Design review of a minibinder against a bdelloid kinesin light chain

A phenylalanine on a target helix, with a tyrosine directly beside it, is the most distinctive residue of this site. The target is kinesin light chain from Bdelloidea, possibly a single domain of it, and the binder is an 84-residue minibinder. Nothing is measured in a laboratory: the structures and the effect of every change are computed.

Target: MGDYSKALEFYEKAHQIFEKALPSNHPGLASSYNNIGEVYRDMGDYSKALEFYEKSLKIREKALPSNHPDLATSYNNIGSVYDKMGDYSKALDFYEKALKIYEKALPPNYPNLSISYGNIGQVYNNMGNYFKALSFLEEALAIQQKTLPPSHPHIKETIRRINNVKKV

Starting binder: MRRSPELDRLFDEVERLAEEVIRLARRRRRGGISPEILALAADFRDAIRALRGRPPLDPEYEEQEKEIAREAREVLREMLRELR

Modelled complex:
């Protein structure tokens, strides 16, 4: 528990300094809010994680084009918290927003696309929709196999997820 | 209008500390919170550079910039202690 506590201490001290140093819509403030949100998410404080992720998202929505990858990162982060909270409907809403951005902004078969498909597949598995879960997980695997070495950790994890769905 | 030599020295010191933290965090990649410290030190360096890139305003604003730089220096020194 010391690692989270120390990291949060540094992030909060730095955030207070950045608030004084940077304009209110500066991308550095969005990154600072996001980093604090990530620590709270890893600690299991989902209410605070969402609070800080939403502050980050508000800055990015005002400052960035609608297809910017950093917006997709914010949507993925919020989706992951809703997934951990069991709010799968909201998790899917945010993950699909991220996927739409990645589809417009990135080349086909880019790794972020496979991560999005994997996340969506996992949520459908948690909801008990195993047909859709397999569909998205197999798409993630197809992309990963085209772009990554066979021993890559992402491939291993995706295969594990597929096998878990098939055992149900 | 120009910033005082004292403020320029503080900004220089903060940037140097941030670079040292980055260097040490990269060397100790396995330990503790090194990735978080590395990311934060890079953010401090970039924030100070952004602040330095603005035209200075009035003397009251310069005292605020000095206070910001001193606070950043203190946090960066704490980060160095954590890495060592």
């Amino acid at each position: 528990m010391g690692d989270y506590s120390k990291a949060l201490e540094f992030y909060e001290k730095a955030h207070q300094i950045f608030e004084k140093a940077l304009p209110s819509n500066h991308p550095g403030l969005a990154s600072s809010y996001n980093n604090i949100g990530e620590v709270y998410r890893d600690m299991g404080d989902y209410s605070k994680a969402l609070e800080f992720y939403e502050k980050s998202l508000k800055i990015r929505e005002k400052a960035l084009p609608s297809n910017h990858p950093d917006l997709a990162t914010s949507y993925n982060n919020i989706g992951s918290v809703y997934d951990k909270m069991g709010d799968y409907s909201k998790a899917l809403d945010f993950y699909e927003k991220a996927l739409k951005i990645y589809e417009k902004a990135l080349p086909p078969n880019y790794p972020n696309l496979s991560i999005s498909y994997g996340n969506i597949g996992q949520v459908y598995n948690n909801m008990g929709n195993y047909f859709k879960a397999l569909s998205f997980l197999e798409e993630a695997l197809a992309i990963q196999q085209k772009t990554l070495p066979p021993s890559h950790p992402h491939i291993k994890e995706t295969i594990r997820r597929i096998n878990n769905v098939k055992k149900v | 209008m120009r910033r005082s030599p004292e403020l320029d020295r503080l900004f220089d010191e903060v940037e140097r500390l941030a670079e040292e933290v980055i260097r040490l965090a990269r060397r100790r990649r396995r330990g503790g919170i090194s990735p978080e410290i590395l990311a934060l030190a890079a953010d401090f360096r970039d924030a100070i550079r952004a602040l330095r890139g603005r035209p200075p305003l009035d003397p009251e604003y310069e005292e605020q910039e000095k206070e910001i730089a001193r606070e950043a220096r203190e946090v960066l020194r704490e980060m160095l202690r954590e890495l060592r």

That phenylalanine is target F10, and its neighbour is Y11. The binder meets them and the nearby target A14, I17, F18 and A21 with its second helix (interface positions 32 to 51) and its third (68 to 82). Mutations are always in the binder. Each mutant is built from and compared with the reference, the best design so far.

Mutant 1. I33Y, L40R and A47V, all in helix 2, are predicted to be strongly deleterious. In the reference, I33 and L40 flank target F10 while A47 rests against target F18. The mutant has no reliable modelled placement. Putting a charged arginine against the target's aromatic rings is a plausible cause, though not an isolated one.

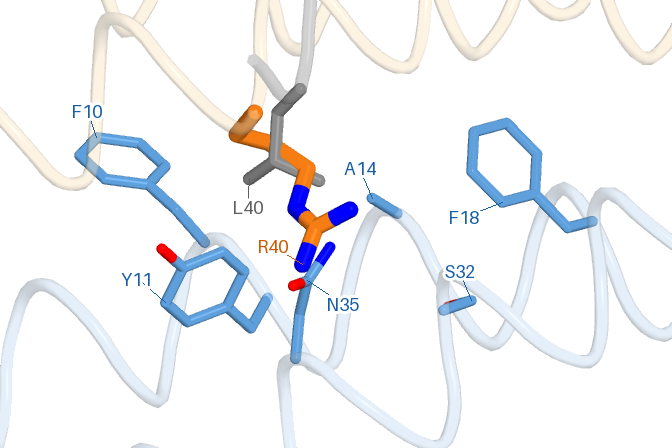
L40R near target F10, Y11, A14 and F18, with the old side chain gray, the new one orange and target residues blue. In every panel, a dashed line is a polar contact in that particular model; only those that persist from model to model count as bonds in the text.

Mutant 2. With I68V, A72I and M79W in helix 3, predicted affinity falls sharply. The original residues lie against target K20 and A21, the edge of I17, and F10, respectively. Again the binder cannot be placed with confidence, so crowding by the larger residues at 72 and 79 is only a guess.

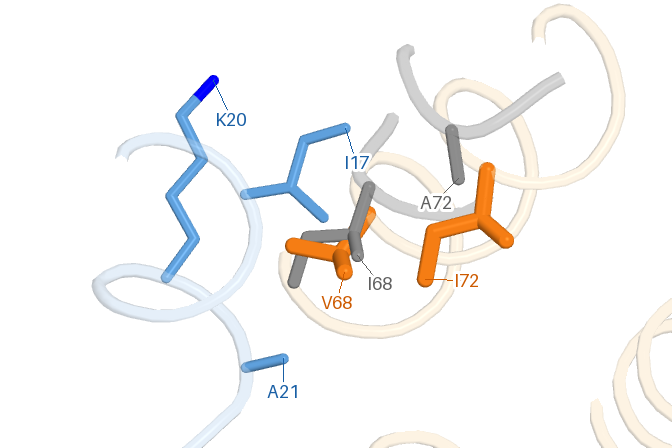
I68V and A72I beside target I17, K20 and A21.

Mutant 3. E36R and A39I improve predicted binding. E36 lay against target A7 and Y11. R36 keeps the Y11 contact, adds a backbone hydrogen bond to it, reaches target V39 and forms a salt bridge with target D42. Arginine's length and charge seem to suit this acidic edge of the site, while I39 only grazes the target. Both mutations enter the reference.

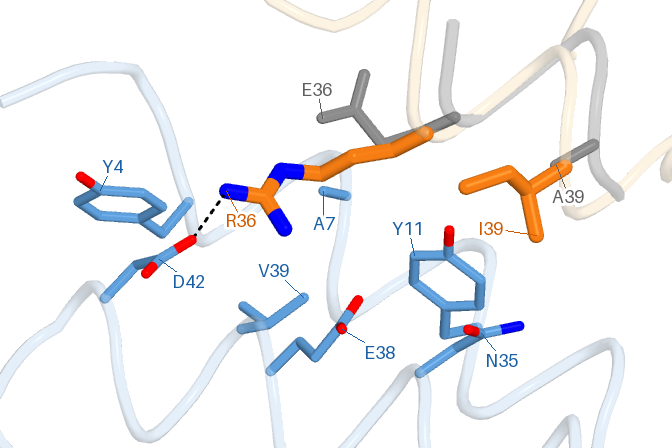
E36R and A39I with target Y11, N35, E38, V39 and D42.

Mutant 4. Predicted binding is reduced by R36F, E71L and V75I. F36 adds contact with target Y4 and A7 but gives up the salt bridge to D42. L71 stays on target I17 and loses the bridge to K20, and I75 gains contact with I17. The extra nonpolar contact apparently does not repay the lost charge pairs.

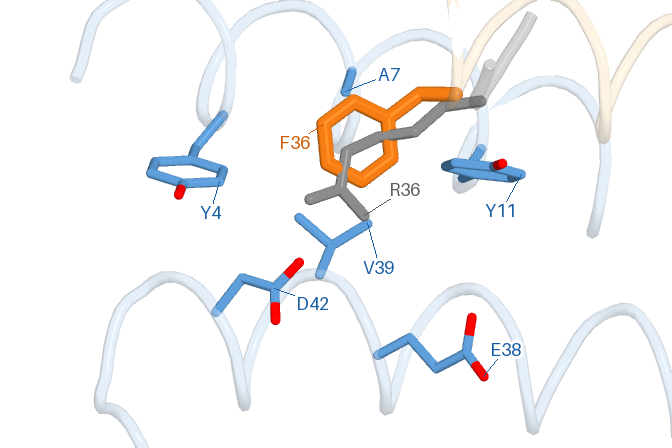
R36F among target Y4, A7, Y11, V39 and D42.

Mutant 5. I33V, D43M and F44V bring a large fall in predicted affinity. F44 spanned target A14, I17 and F18, whereas V44 reaches only F18. V33 withdraws from target K6, A7 and F10, and M43 cannot keep the hydrogen bonds to target S31 and N35. Binder L40 also slips off A14 and F18, suggesting a generally looser core.

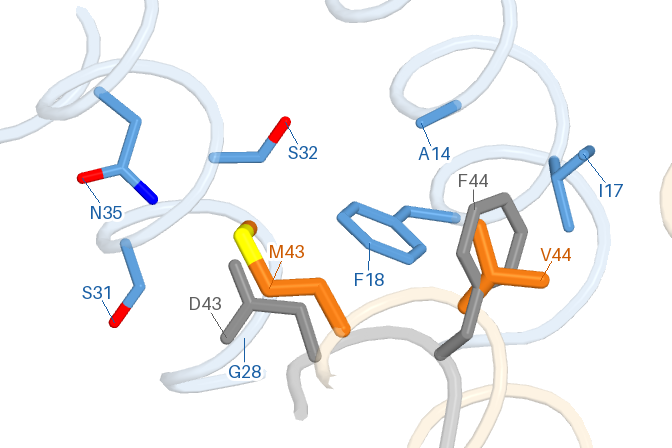
D43M and F44V facing target A14, I17, F18, S31 and N35.

Mutant 6. E71K with A72V is predicted to be deleterious. Both new side chains touch target I17, but K71 replaces a salt bridge to target K20 with a close positive charge. Binder E67 takes over the pairing, yet repulsion may still contribute, as may the loss of target F18 contact by binder L40 and D43.

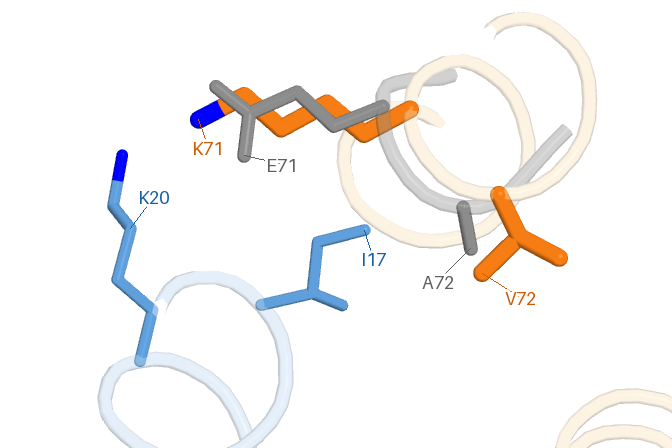
E71K and A72V next to target I17 and K20.

Mutant 7. For R36F, L40F and I68M, predicted binding is greatly reduced. L40 touched target F10, Y11, A14 and F18, while the bulkier F40 keeps only F10 and Y11, so its shape may fit less well. F36 loses its bonds to target Y11 and D42, and M68 trades target K20 for I17.

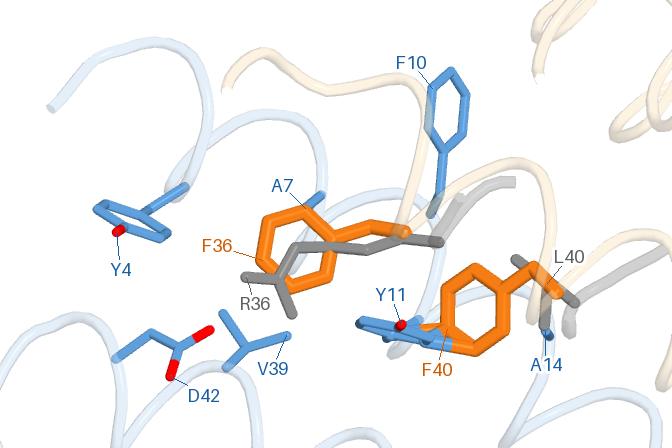
R36F and L40F with target A7, F10, Y11, A14 and D42.

Mutant 8. Predicted affinity rises with G32Y, I37L and D43Q. Glycine made no lasting contact, but Y32 lies against target D3, Y4 and A7 and hydrogen bonds to D42. L37 keeps the contact with target F10, and Q43 retains the hydrogen bond to target N35, though not to S31. The new surface covered by tyrosine is the likeliest source of the gain. This mutant becomes the reference.

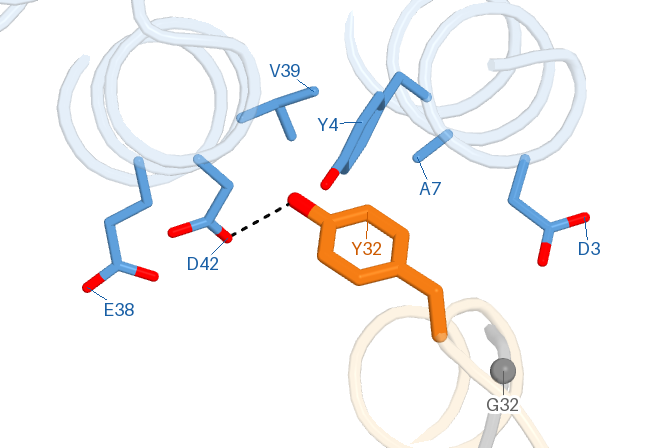
G32Y beside target D3, Y4, A7 and D42.

Mutant 9. Y32F, L37A and Q43M are predicted to be highly deleterious. Without the hydroxyl, F32 has no hydrogen bond to target D42 and touches only Y4. A37 falls short of target F10, and M43 loses the bond to target N35. Any of these losses could contribute.

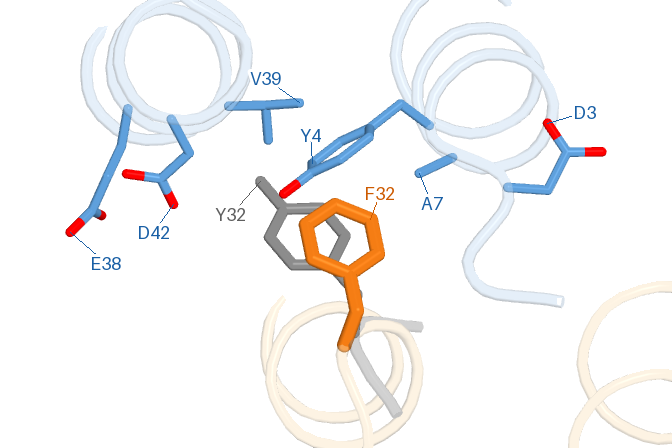
Y32F near target D3, Y4, A7 and D42.

Mutant 10. Predicted affinity drops steeply with L40Y, F44Y and A47V. Y40 leaves target F10 and reaches S32 and N35, hydrogen bonding to S32. Y44 and V47 keep their predecessors' partners. Meanwhile, binder R36 loses its backbone bond to target Y11 and Q43 its bond to N35, so the new polar contact may come at the cost of the surrounding fit.

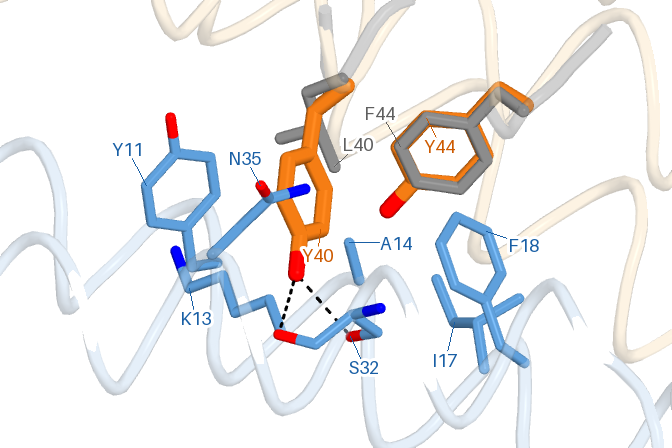
L40Y and F44Y with target Y11, A14, I17, F18 and S32.

Mutant 11. Y32K, Q43R and A72R leave predicted binding much reduced. They replace the hydrogen-bond partners of target D42 and N35, along with a small residue at the edge of target I17. The prediction settles on no dependable arrangement, so contacts cannot show which of these long, positive side chains is at fault.

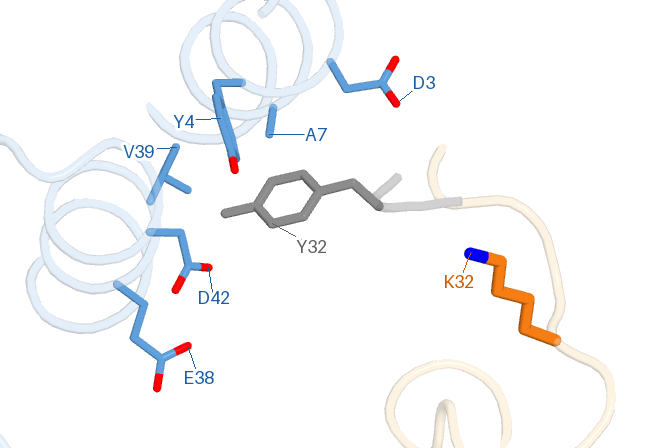
Y32K laid onto the earlier design's pose, near target D3, Y4, A7 and D42.

Mutant 12. I33L, R54E and M79A are predicted to be about neutral. L33 keeps target K6 and A7 but leaves D3, and A79 still touches target F10. In the loop, E54 loses arginine's hydrogen bond to the backbone of target A21. That bond and the bulk of M79 both appear dispensable here. The reference stays.

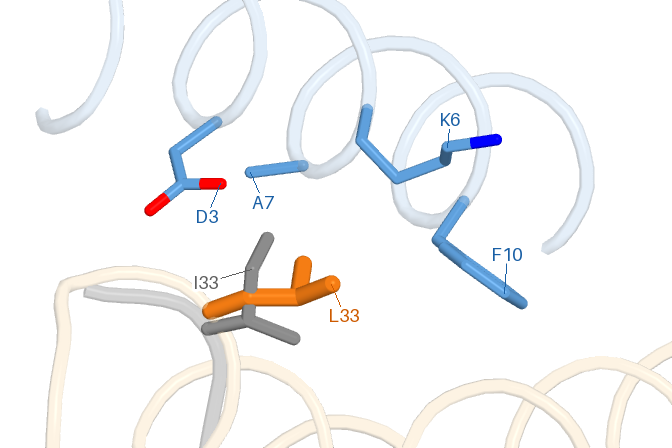
I33L against target D3, K6, A7 and F10.

Mutant 13. Predicted binding is essentially unchanged by I39A, E71D and E78R. Position 39 had little contact to lose, and D71 preserves the salt bridge to target K20. R78 stays on target F10 and swaps a bridge with K13 for one with E9. Having oppositely charged target neighbours probably lets this position take either sign. None is carried forward.

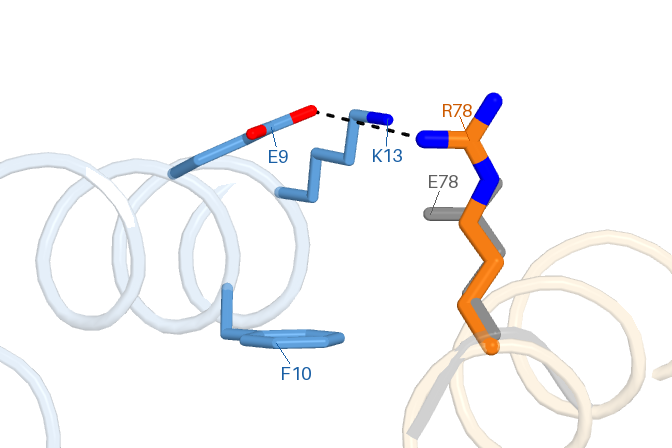
E78R among target E9, F10 and K13.

Mutant 14. I33L, P35R and A47M are predicted to be beneficial. A47 touched target F18 and L22, whereas the longer M47 stretches across I17, F18 and A21. L33 keeps the same partners, and R35 has no stable target contact. Binder R36 gains a hydrogen bond to target Y11 and shifts its salt bridge from D42 to E38. Better nonpolar coverage by methionine is a reasonable explanation, though replacing proline may also help the helix. All three join the reference.

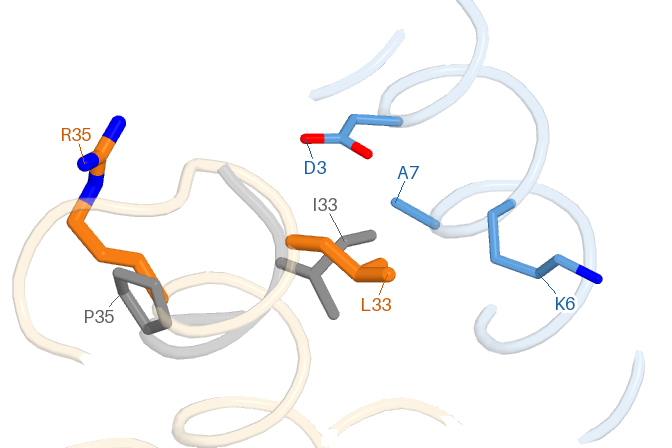
I33L and P35R near target D3, K6 and A7.

Mutant 15. Predicted affinity falls with R36W, L40V and M79V. W36 covers more of the target but cannot pair with E38, and binder Y32 loses its hold on target D3 and D42. V40 retains only target Y11, while V79 still meets F10. An underfilled core and a disturbed polar edge could each account for the loss.

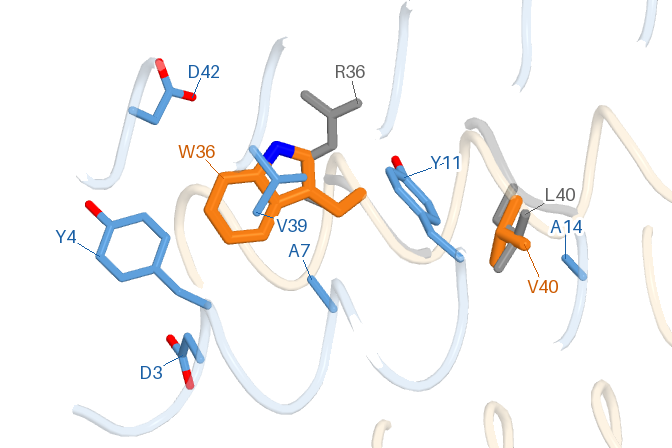
R36W and L40V with target Y4, A7, Y11, A14 and D42.

Mutant 16. The combination F44S, E71Y and V75M is predicted to be deleterious. Serine leaves only a glancing contact with target F18, and Y71 forfeits the bridge to target K20. M75 spreads over target F10, K13, A14 and I17, perhaps compensating in part for the missing ring.

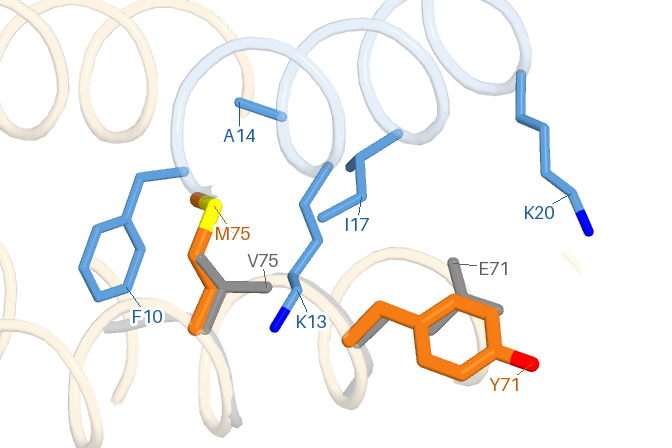
V75M and E71Y facing target F10, K13, A14, I17 and K20.

Mutant 17. Q43S, V75P and E78R have little effect on predicted affinity. S43 keeps target F18 but loses the hydrogen bond to N35, which suggests that bond is optional. P75 touches target K13 and I17, and R78 again pairs with target E9. The reference is retained.

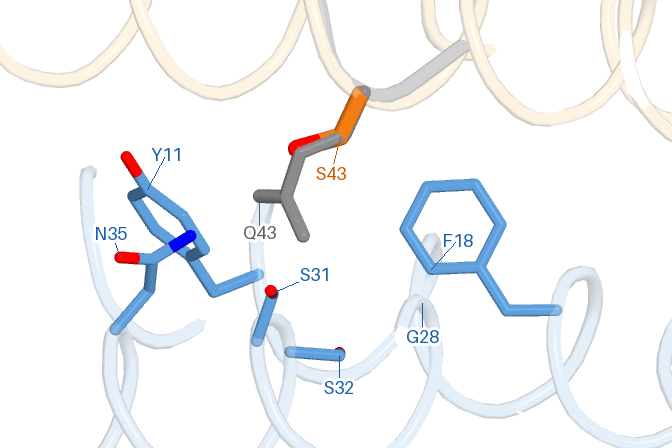
Q43S near target F18, S31, S32 and N35.

The best design is mutant 14, whose predicted binding is far better than the start's and whose interface is confidently modelled. It carries G32Y, I33L, P35R, E36R, I37L, A39I, D43Q and A47M.

Final binder: MRRSPELDRLFDEVERLAEEVIRLARRRRRGYLSRRLLILAAQFRDMIRALRGRPPLDPEYEEQEKEIAREAREVLREMLRELR

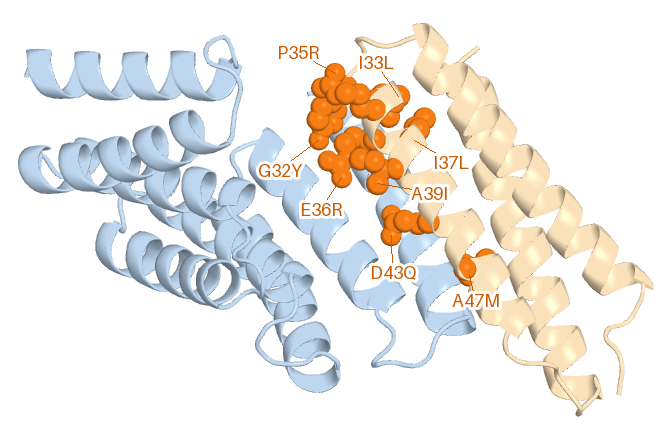
The final complex, with the target pale blue, the binder pale orange and side chains that differ from the start as orange spheres.

Because the mutations came in groups, the preferences at single positions are inferences. The predictions favor a nonpolar core on helix 2: binder L37 on target F10, L40 between F10, Y11, A14 and F18, F44 over A14, I17 and F18, and M47 reaching A21. Every mutant that replaces L40 or F44, with something larger, smaller or more polar, does worse.

Around that core, they favor side chains that combine surface contact with a polar bond: tyrosine at binder 32 for target D42, arginine at 36 for Y11 and the acidic E38 or D42, and an acid at 71 for K20. Position 43 accepts a small or medium polar residue and 33 takes isoleucine or leucine, while 39, 54 and 78 look tolerant. The changes to avoid are aromatics at 36, methionine at 43, loss of the negative charge at 71, and probably replacing I68 or enlarging A72.